The target is L-threonylcarbamoyladenylate synthase from Thermoplasmata, possibly a single domain of it.

Target sequence: MVKLDFYRAIDALKNGNIIVYPTDTLYGLGADIYNDDAVRKVFIIKNRSFDNPLSVAVSNIDEIDKIAFLNEKSRGLAEAFLPGGLTIILKKRNVISDVVTAGLNKVAVRIPDNKVALELLSRFGPLTATSANIHGKKTPFIIKDILMQFKKDDISEYLDIGKICGKPSTIVDASGENIKIVRLGVVSEKDILDAI

Starting nanobody, numbered sequentially along the chain: QVQLQESGGGLVQAGGSLRVSCAASGRTFDIGIMAWFRQAPGKEREFLAAMFSSGSAFYGDSVRGRFTISRDYAKNSVDLQLDGLRPEDTAVYYCAARLYDSEDYFDPREYYWGQGTQVTVSS

Predicted structure:
Amino acid sequence: MVKLDFYRAIDALKNGNIIVYPTDTLYGLGADIYNDDAVRKVFIIKNRSFDNPLSVAVSNIDEIDKIAFLNEKSRGLAEAFLPGGLTIILKKRNVISDVVTAGLNKVAVRIPDNKVALELLSRFGPLTATSANIHGKKTPFIIKDILMQFKKDDISEYLDIGKICGKPSTIVDASGENIKIVRLGVVSEKDILDAI
Amino acid sequence: QVQLQESGGGLVQAGGSLRVSCAASGRTFDIGIMAWFRQAPGKEREFLAAMFSSGSAFYGDSVRGRFTISRDYAKNSVDLQLDGLRPEDTAVYYCAARLYDSEDYFDPREYYWGQGTQVTVSS
């Protein structure tokens, strides 16, 4: 039985450092969303433009409500598809830093369908949710390839569960009155329409 | 509607300093980002620095440590302090703004642009 070192990962996050953690889609780069310096490190090591917002992962729907506004439609989507392959863009609460959202009044949130991710998020709190790749480079499926893509000191800890090659999430914008499908992925348009 | 007006450009000797300012009018309370870019002749527009409405800042690699973005509340402007200027810093300096409520979450390229201010650094 492989034993993951959640204590080392959580300690790294508490110190404002970056970790790699698994999700149902890809390995993600995790930083404490309440630590602006840690979030800036994510942009820097990815070579990601300052105006390109990051998504946020949380452990459950109650945690979504702490960082964003849920209405009847968006709560219905969350209850139907989360944990899972749906990312929901919602109007953000003021607790979410402009650095995370790239100066927008919206935040993209997800609850990953991965036991390791959910345990980490439950024990630590919300994390950035962005794929573990440098901008313009292929997204790695295994930790070995992530290690080869990033500098030695960019990432403090890795929660390795082997190969992850899941389908990308479906993205909906539910920040306004109407639901807008931004990107189709694992959750079909029909299933979304049936749930609202 | 956001309108941006740059000021403070001019001629300066190498090693010198200038402060460029960007005043915004119109929907100024809805601005989520104020940013500075520059464009030298024959080159692509280059990102220099950005300031979010929260006061947080980002800097481009080529100017980190030499340029400082700040808000001047007395003038209601976002300024860029240009220190240690070199002849290769000669360019038109542009202010840009993006609204907090942009419709395009994943492609937020809806910037309003100023007309630019010339900075010329002599050797």
């Amino acid at each position: 039985m492989v034993k993951l070192d959640f204590y080392r990962a959580i300690d790294a996050l508490k110190n404002g450092n970056i970790i790699v953690y698994p999700t149902d889609t890809l390995y993600g780069l995790g930083a404490d969303i309440y630590n602006d310096d840690a979030v800036r490190k994510v942009f820097i090591i990815k070579n990601r433009s300052f105006d390109n917002p990051l998504s946020v992962a949380v452990s459950n729907i109650d945690e979504i409500d702490k960082i964003a506004f849920l209405n009847e439609k968006s709560r219905g989507l969350a209850e139907a598809f989360l944990p899972g392959g749906l990312t929901i863009i919602l109007k953000k609460r003021n607790v979410i830093s402009d650095v995370v959202t790239a100066g927008l009044n919206k935040v993209a949130v997800r609850i990953p369908d991965n036991k390791v991710a959910l345990e980490l998020l439950s024990r630590f709190g919300p994390l950035t949710a962005t794929s573990a790749n440098i901008h313009g480079k292929k997204t790695p499926f295994i930790i070995k390839d992530i290690l080869m893509q990033f500098k030695k000191d960019d990432i403090s800890e890795y929660l390795d569960i082997g190969k992850i090659c899941g389908k990308p999430s479906t993205i909906v914008d539910a920040s306004g009155e109407n639901i807008k499908i931004v990107r189709l992925g694992v959750v079909s348009e029909k299933d979304i329409l049936d749930a609202i | 509607q956001v309108q941006l007006q740059e000021s403070g450009g001019g001629l300066v000797q190498a090693g010198g300093s200038l402060r460029v300012s960007c005043a915004a009018s119109g929907r100024t309370f809805d601005i989520g980002i104020m940013a500075w870019f520059r464009q030298a002749p024959g080159k692509e527009r280059e990102f220099l620095a950005a300031m979010f409405s929260s006061g947080s800042a980002f800097y481009g690699d080529s100017v980190r440590g030499r340029f400082t973005i700040s808000r001047d509340y007395a003038k209601n402007s976002v300024d860029l302090q240009l220190d240690g200027l070199r002849p290769e810093d000669t360019a038109v300096y542009y202010c840009a703004a993006r609204l907090y409520d942009s419709e395009d979450y994943f492609d937020p390229r809806e910037y309003y642009w100023g007309q630019g201010t010339q900075v010329t650094v002599s050797s």

All structures and outcomes here were predicted rather than measured, with each change judged by the quality of its modelled interface.

The first round tested S102V in CDR3, which ranked far worse than the starting design. The serine had only grazed target L104 and K106, and with valine the nanobody could not be placed reliably. Such light contacts do not explain so large a drop.

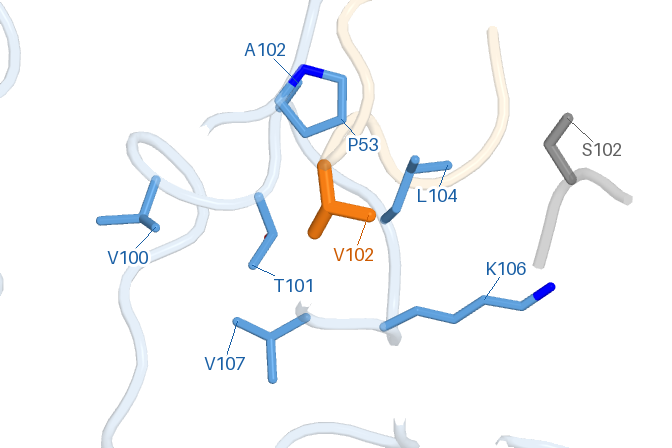
S102V laid onto the earlier pose near target L104 and K106, with the old side chain gray, the new one orange and target residues blue. Here and below, any dashes link polar atoms that lie close in one sampled model; the text follows the consensus of the predictions, so the two can differ.

With R109K, also in CDR3, computed binding went up, and the variant became the running best. The arginine had brushed target D51, whereas the lysine made no lasting contact. Elsewhere, binder S102 and Y105 gained hydrogen bonds to target K106 and L54, and binder F106 met target A108, although binder F52 and Y100 lost some packing. The benefit was probably indirect, through a resettling of CDR3.

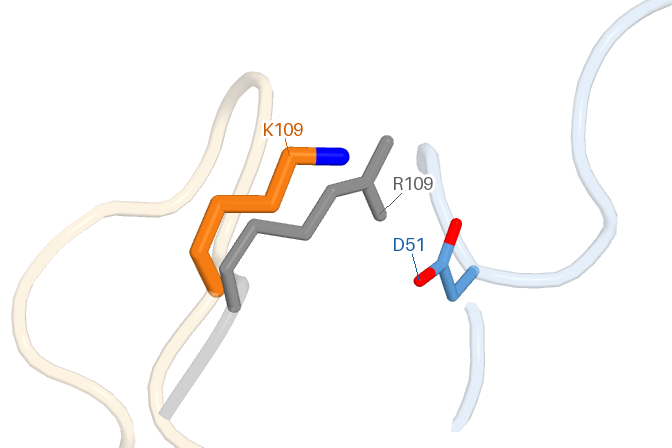
R109K with target D51.

S54I, in CDR2, was strongly disfavored by the calculation. The serine had nestled against the target's helical D98, hydrogen-bonding through both backbone and side chain. Isoleucine has no hydroxyl and would put branched hydrocarbon beside a carboxylate, which may be why no dependable complex emerged.

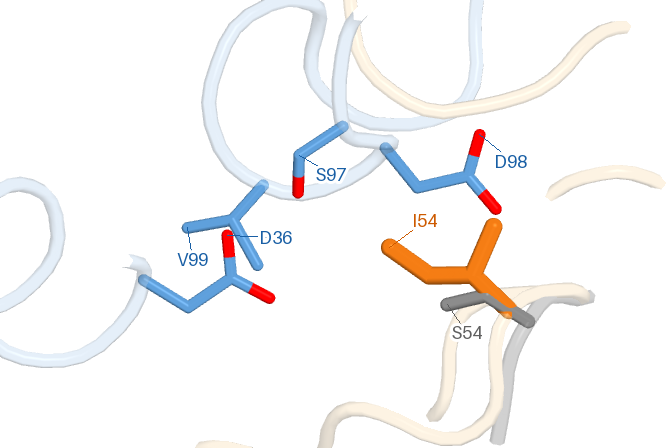
S54I laid onto the earlier pose, with target D36, S97, D98 and V99.

The neighboring CDR2 pair F52Q/S53N was predicted to bind far worse, leaving the binding mode uncertain. F52 had lain across target D98, V99, A102 and G103, while S53 hydrogen-bonded to that same aspartate. Either the loss of a broad aromatic face or the longer polar side chain at 53 could have been responsible.

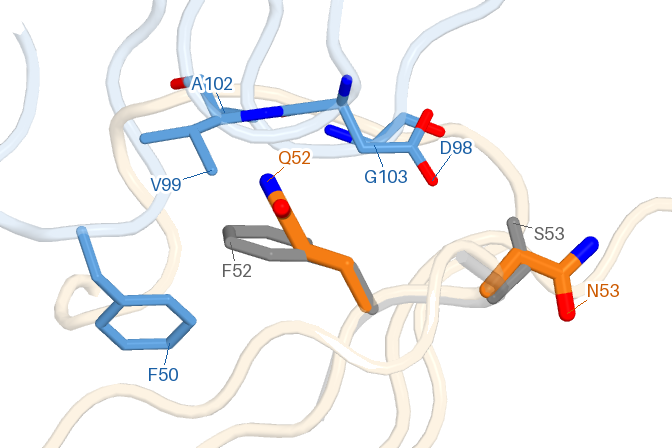
F52Q/S53N laid onto the earlier pose, with target F50, D98, V99, A102 and G103.

The modelled interface deteriorated sharply with R98N in CDR3, and no trustworthy placement remained. The arginine had hydrogen-bonded to the backbone of target D51 and A102 while resting against target L104. Asparagine can also donate hydrogen bonds, but is probably too short to bridge these two loops.

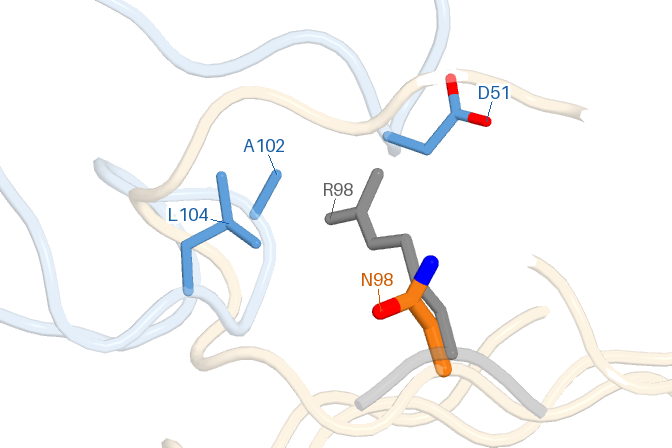
R98N laid onto the earlier pose, with target D51, A102 and L104.

Y105I/Y111V, both in CDR3, ranked far worse and gave no convincing complex. Y105 had fitted among target P53, I89, L104, K106, V107 and A108 and hydrogen-bonded to the backbone of target L54. Y111 had hydrogen-bonded to target D51. Both replacements kept hydrophobic character but gave up a ring and a hydroxyl, and their separate costs could not be told apart.

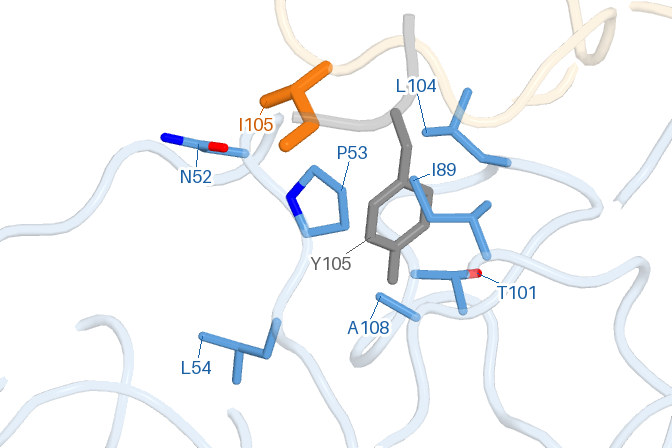
Y105I laid onto the earlier pose, with target P53, L54, I89, L104 and A108 among its neighbors.

The calculation favored Y100Q in CDR3, which joined R109K in the running best. Glutamine kept the tyrosine's backbone hydrogen bond and packing with target N105. It gave up contact with target L104, which binder P108 picked up. The main chain therefore seemed to matter more here than the ring.

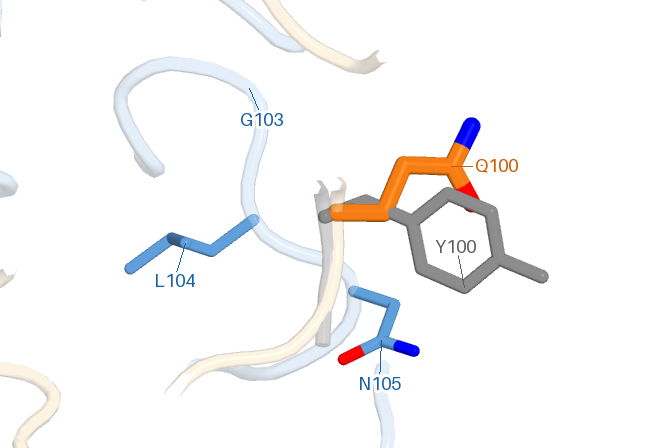
Y100Q with target G103, L104 and N105.

Computed binding fell steeply with S54D, and the nanobody's position became uncertain. Aspartate is small and polar, but it would replace a hydrogen-bond donor with a negative charge facing target D98. Together with the isoleucine result, this suggested a need for the serine's compact hydroxyl.

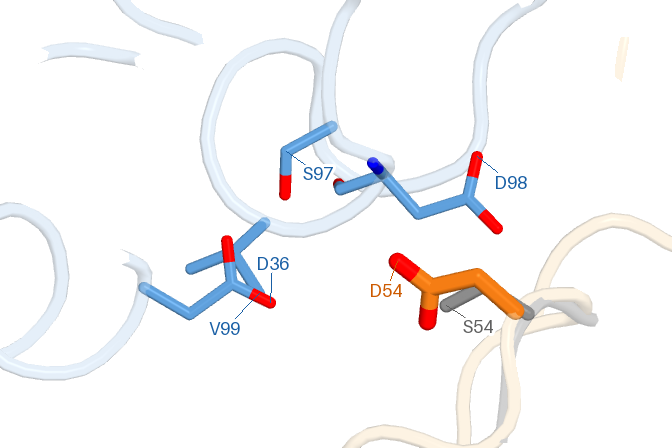
S54D laid onto the earlier pose, with target D36, S97, D98 and V99.

A57T/E103K was predicted to bind better, and both changes were carried forward. In CDR2, threonine preserved the alanine's backbone hydrogen bond to target R40. In CDR3, E103 had formed a salt bridge with target K180, while the new lysine only skimmed target K106, D173 and K180. Binder D104 took over the bridge, which may have cushioned the charge reversal, but neither change could be credited alone.

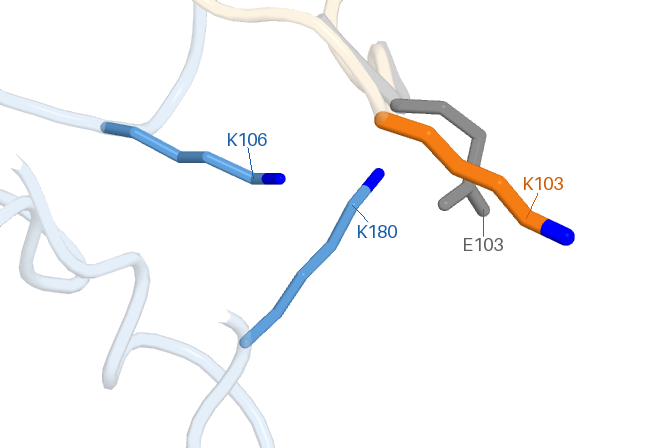
E103K with target K106 and K180.

S54D, tried again on this new background, ranked far worse. The nanobody shifted, and the aspartate had no persistent contact in place of the serine's bonds to target D98. Also lost were the hydrogen bond from binder S56 to target D36, the bridge from binder D104 to target K180, and the packing of binder F106 on target A108. Charge repulsion was again a plausible cause.

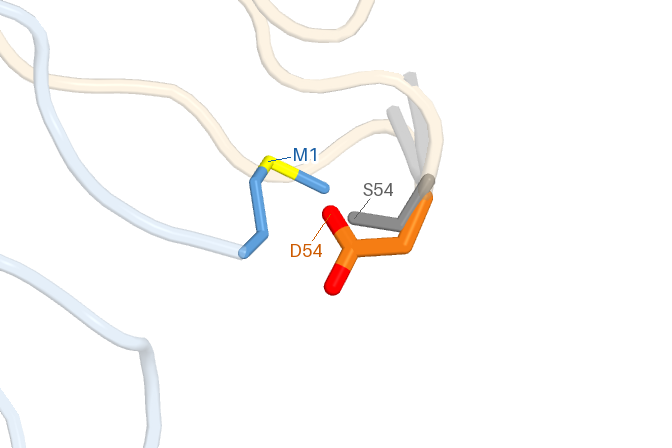
S54D with the old binder laid onto the new pose, showing target M1.

The modelled interface improved with I33L/L99Y/S102V, which became the running best. In CDR1, leucine kept the isoleucine's contact with target F50 but lost target A102. In CDR3, residue 99 remained at the fringe of target L104, while valine at 102 traded a backbone hydrogen bond to target K106 for packing against that leucine. Binder R98 also gained packing there, although the D104 salt bridge and the Y105 bond to target L54 disappeared.

Closer hydrophobic coverage of target L104 may have helped, but no single change was isolated. S102V had been very costly in the first round, so its effect evidently depended on the surrounding sequence.

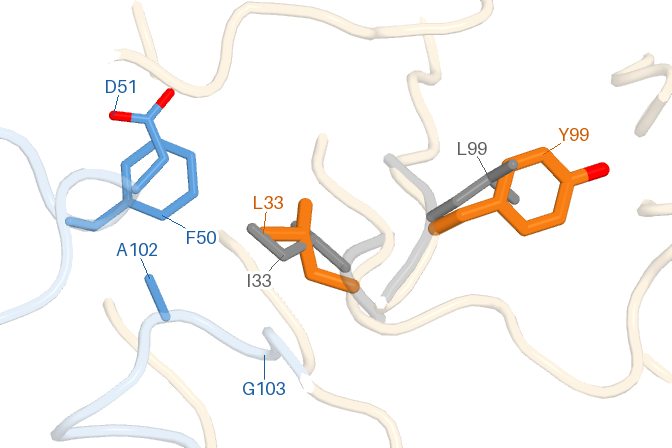
I33L and L99Y with target F50, D51, A102 and G103.

V102I left computed binding about the same and was not kept. Both side chains rested on target L104. Binder P108 gained contact with target N52 while binder Y105 lost target V107, so the extra carbon brought no apparent net benefit.

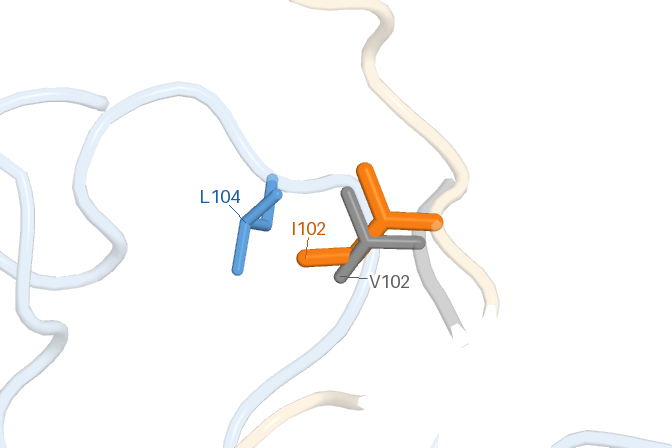
V102I with target L104.

Q100Y/Y105D ranked worse than the running best. The restored tyrosine at 100 regained target L104 and kept its backbone bond to target N105. The aspartate at 105 left the largely hydrophobic pocket around target P53, I89 and L104, forming a salt bridge with target K180 but approaching the like-charged target D173. Binder D101 lost its bridge to target K106, and binder F106 exchanged target I171 for P53. Vacating the pocket was a likely cost, though the reversal of the favored Y100Q could also have contributed.

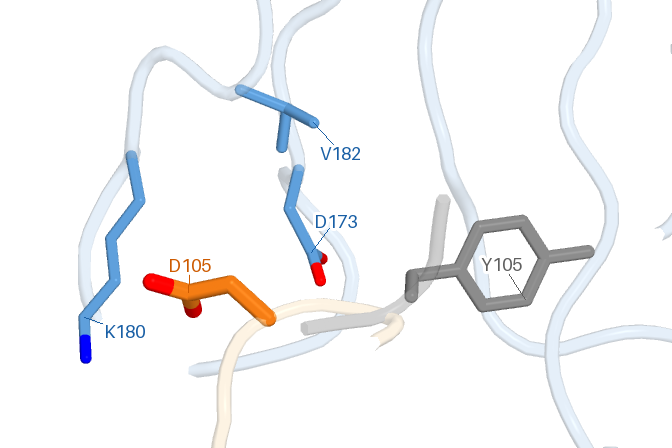
Y105D with the old binder laid onto the new pose, showing target D173, K180 and V182.

F106W, in CDR3, ranked about level, so phenylalanine stayed. Both rings lay against I89, A108 and I171 on the target's strands. This hydrophobic patch seemed to have room for the larger ring without rewarding it.

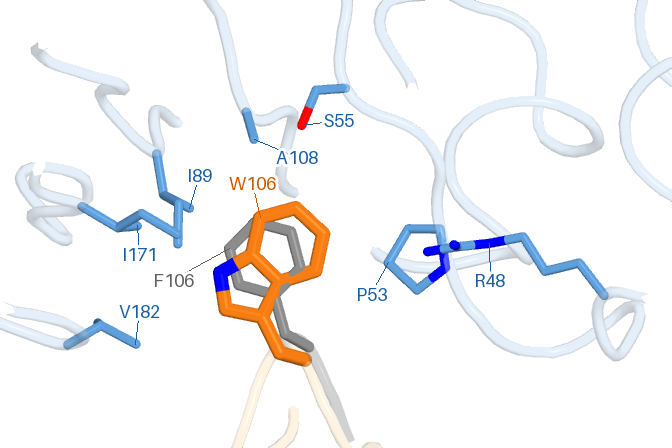
F106W with target I89, A108 and I171 among the surrounding residues.

Computed binding went down with F58L in CDR2. Phenylalanine had reached target R40, F43 and F50, whereas leucine kept R40 and F50 but missed F43. The smaller side chain probably left this aromatic cluster incompletely filled.

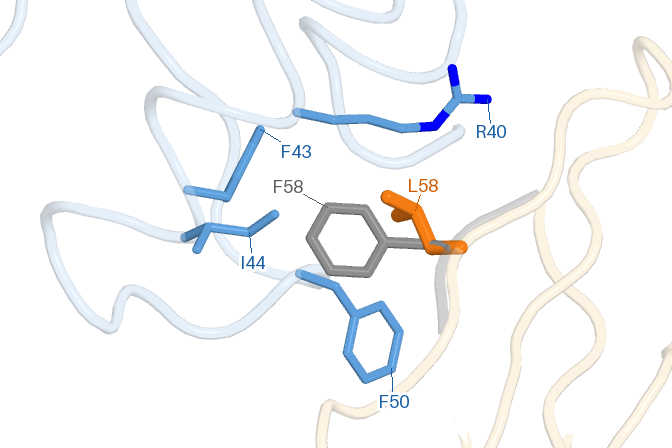
F58L with target R40, F43, I44 and F50.

P108K, in CDR3, made little difference to the ranking and was not adopted. Proline had leaned on target L104, while lysine found no regular partner, suggesting that this contact was dispensable.

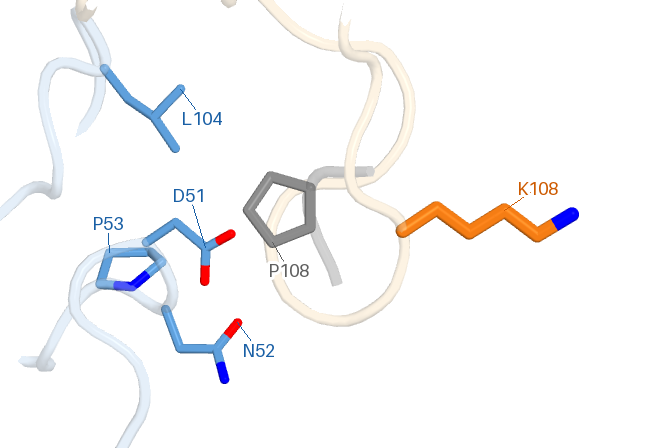
P108K with target D51, N52, P53 and L104.

The best design overall carried I33L/A57T/L99Y/Y100Q/S102V/E103K/R109K. It ranked far better than the start, and its interface was predicted with confidence.

Final sequence: QVQLQESGGGLVQAGGSLRVSCAASGRTFDIGLMAWFRQAPGKEREFLAAMFSSGSTFYGDSVRGRFTISRDYAKNSVDLQLDGLRPEDTAVYYCAARYQDVKDYFDPKEYYWGQGTQVTVSS

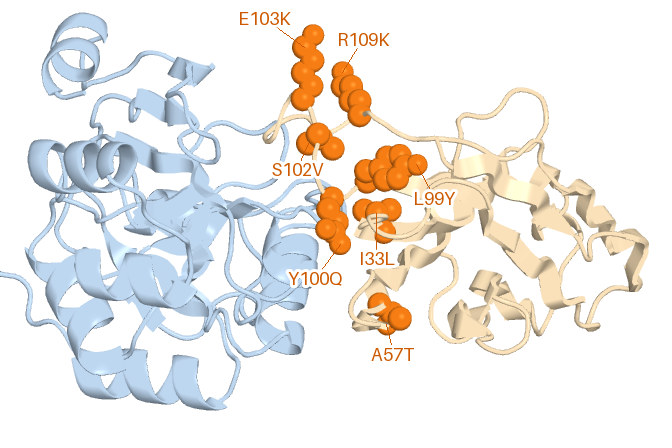
The final complex, with the target pale blue, the binder pale orange and side chains that differ from the start as orange spheres.

Taken together, the predictions favored a binder that surrounded target F50 with hydrophobic side chains, here L33, A35, F37, F47, A50 and F58, with the ring at 58 also reaching target F43. Target D98 called for small hydroxyl donors, above all binder S54, supported by S53 and the adjacent ring of F52. In CDR3, the favored arrangement had a long arginine at 98 bridging the target's loops, tyrosine at 105 in the pocket beside target P53, and an aromatic at 106 over target I89 and I171. Binder Q100, D101 and Y111 added polar links to target N105, K106 and D51, respectively, although the evidence for binder F52, S53, Y105 and Y111 came only from paired changes, and D101 was never varied.

The calculation disfavored branched bulk or negative charge facing target D98, shortening binder R98 or F58, and the combinations that removed binder F52 or Y105. Positions 103, 108 and 109 accepted lysine, while valine at 102 suited the predictions only in the later sequence context.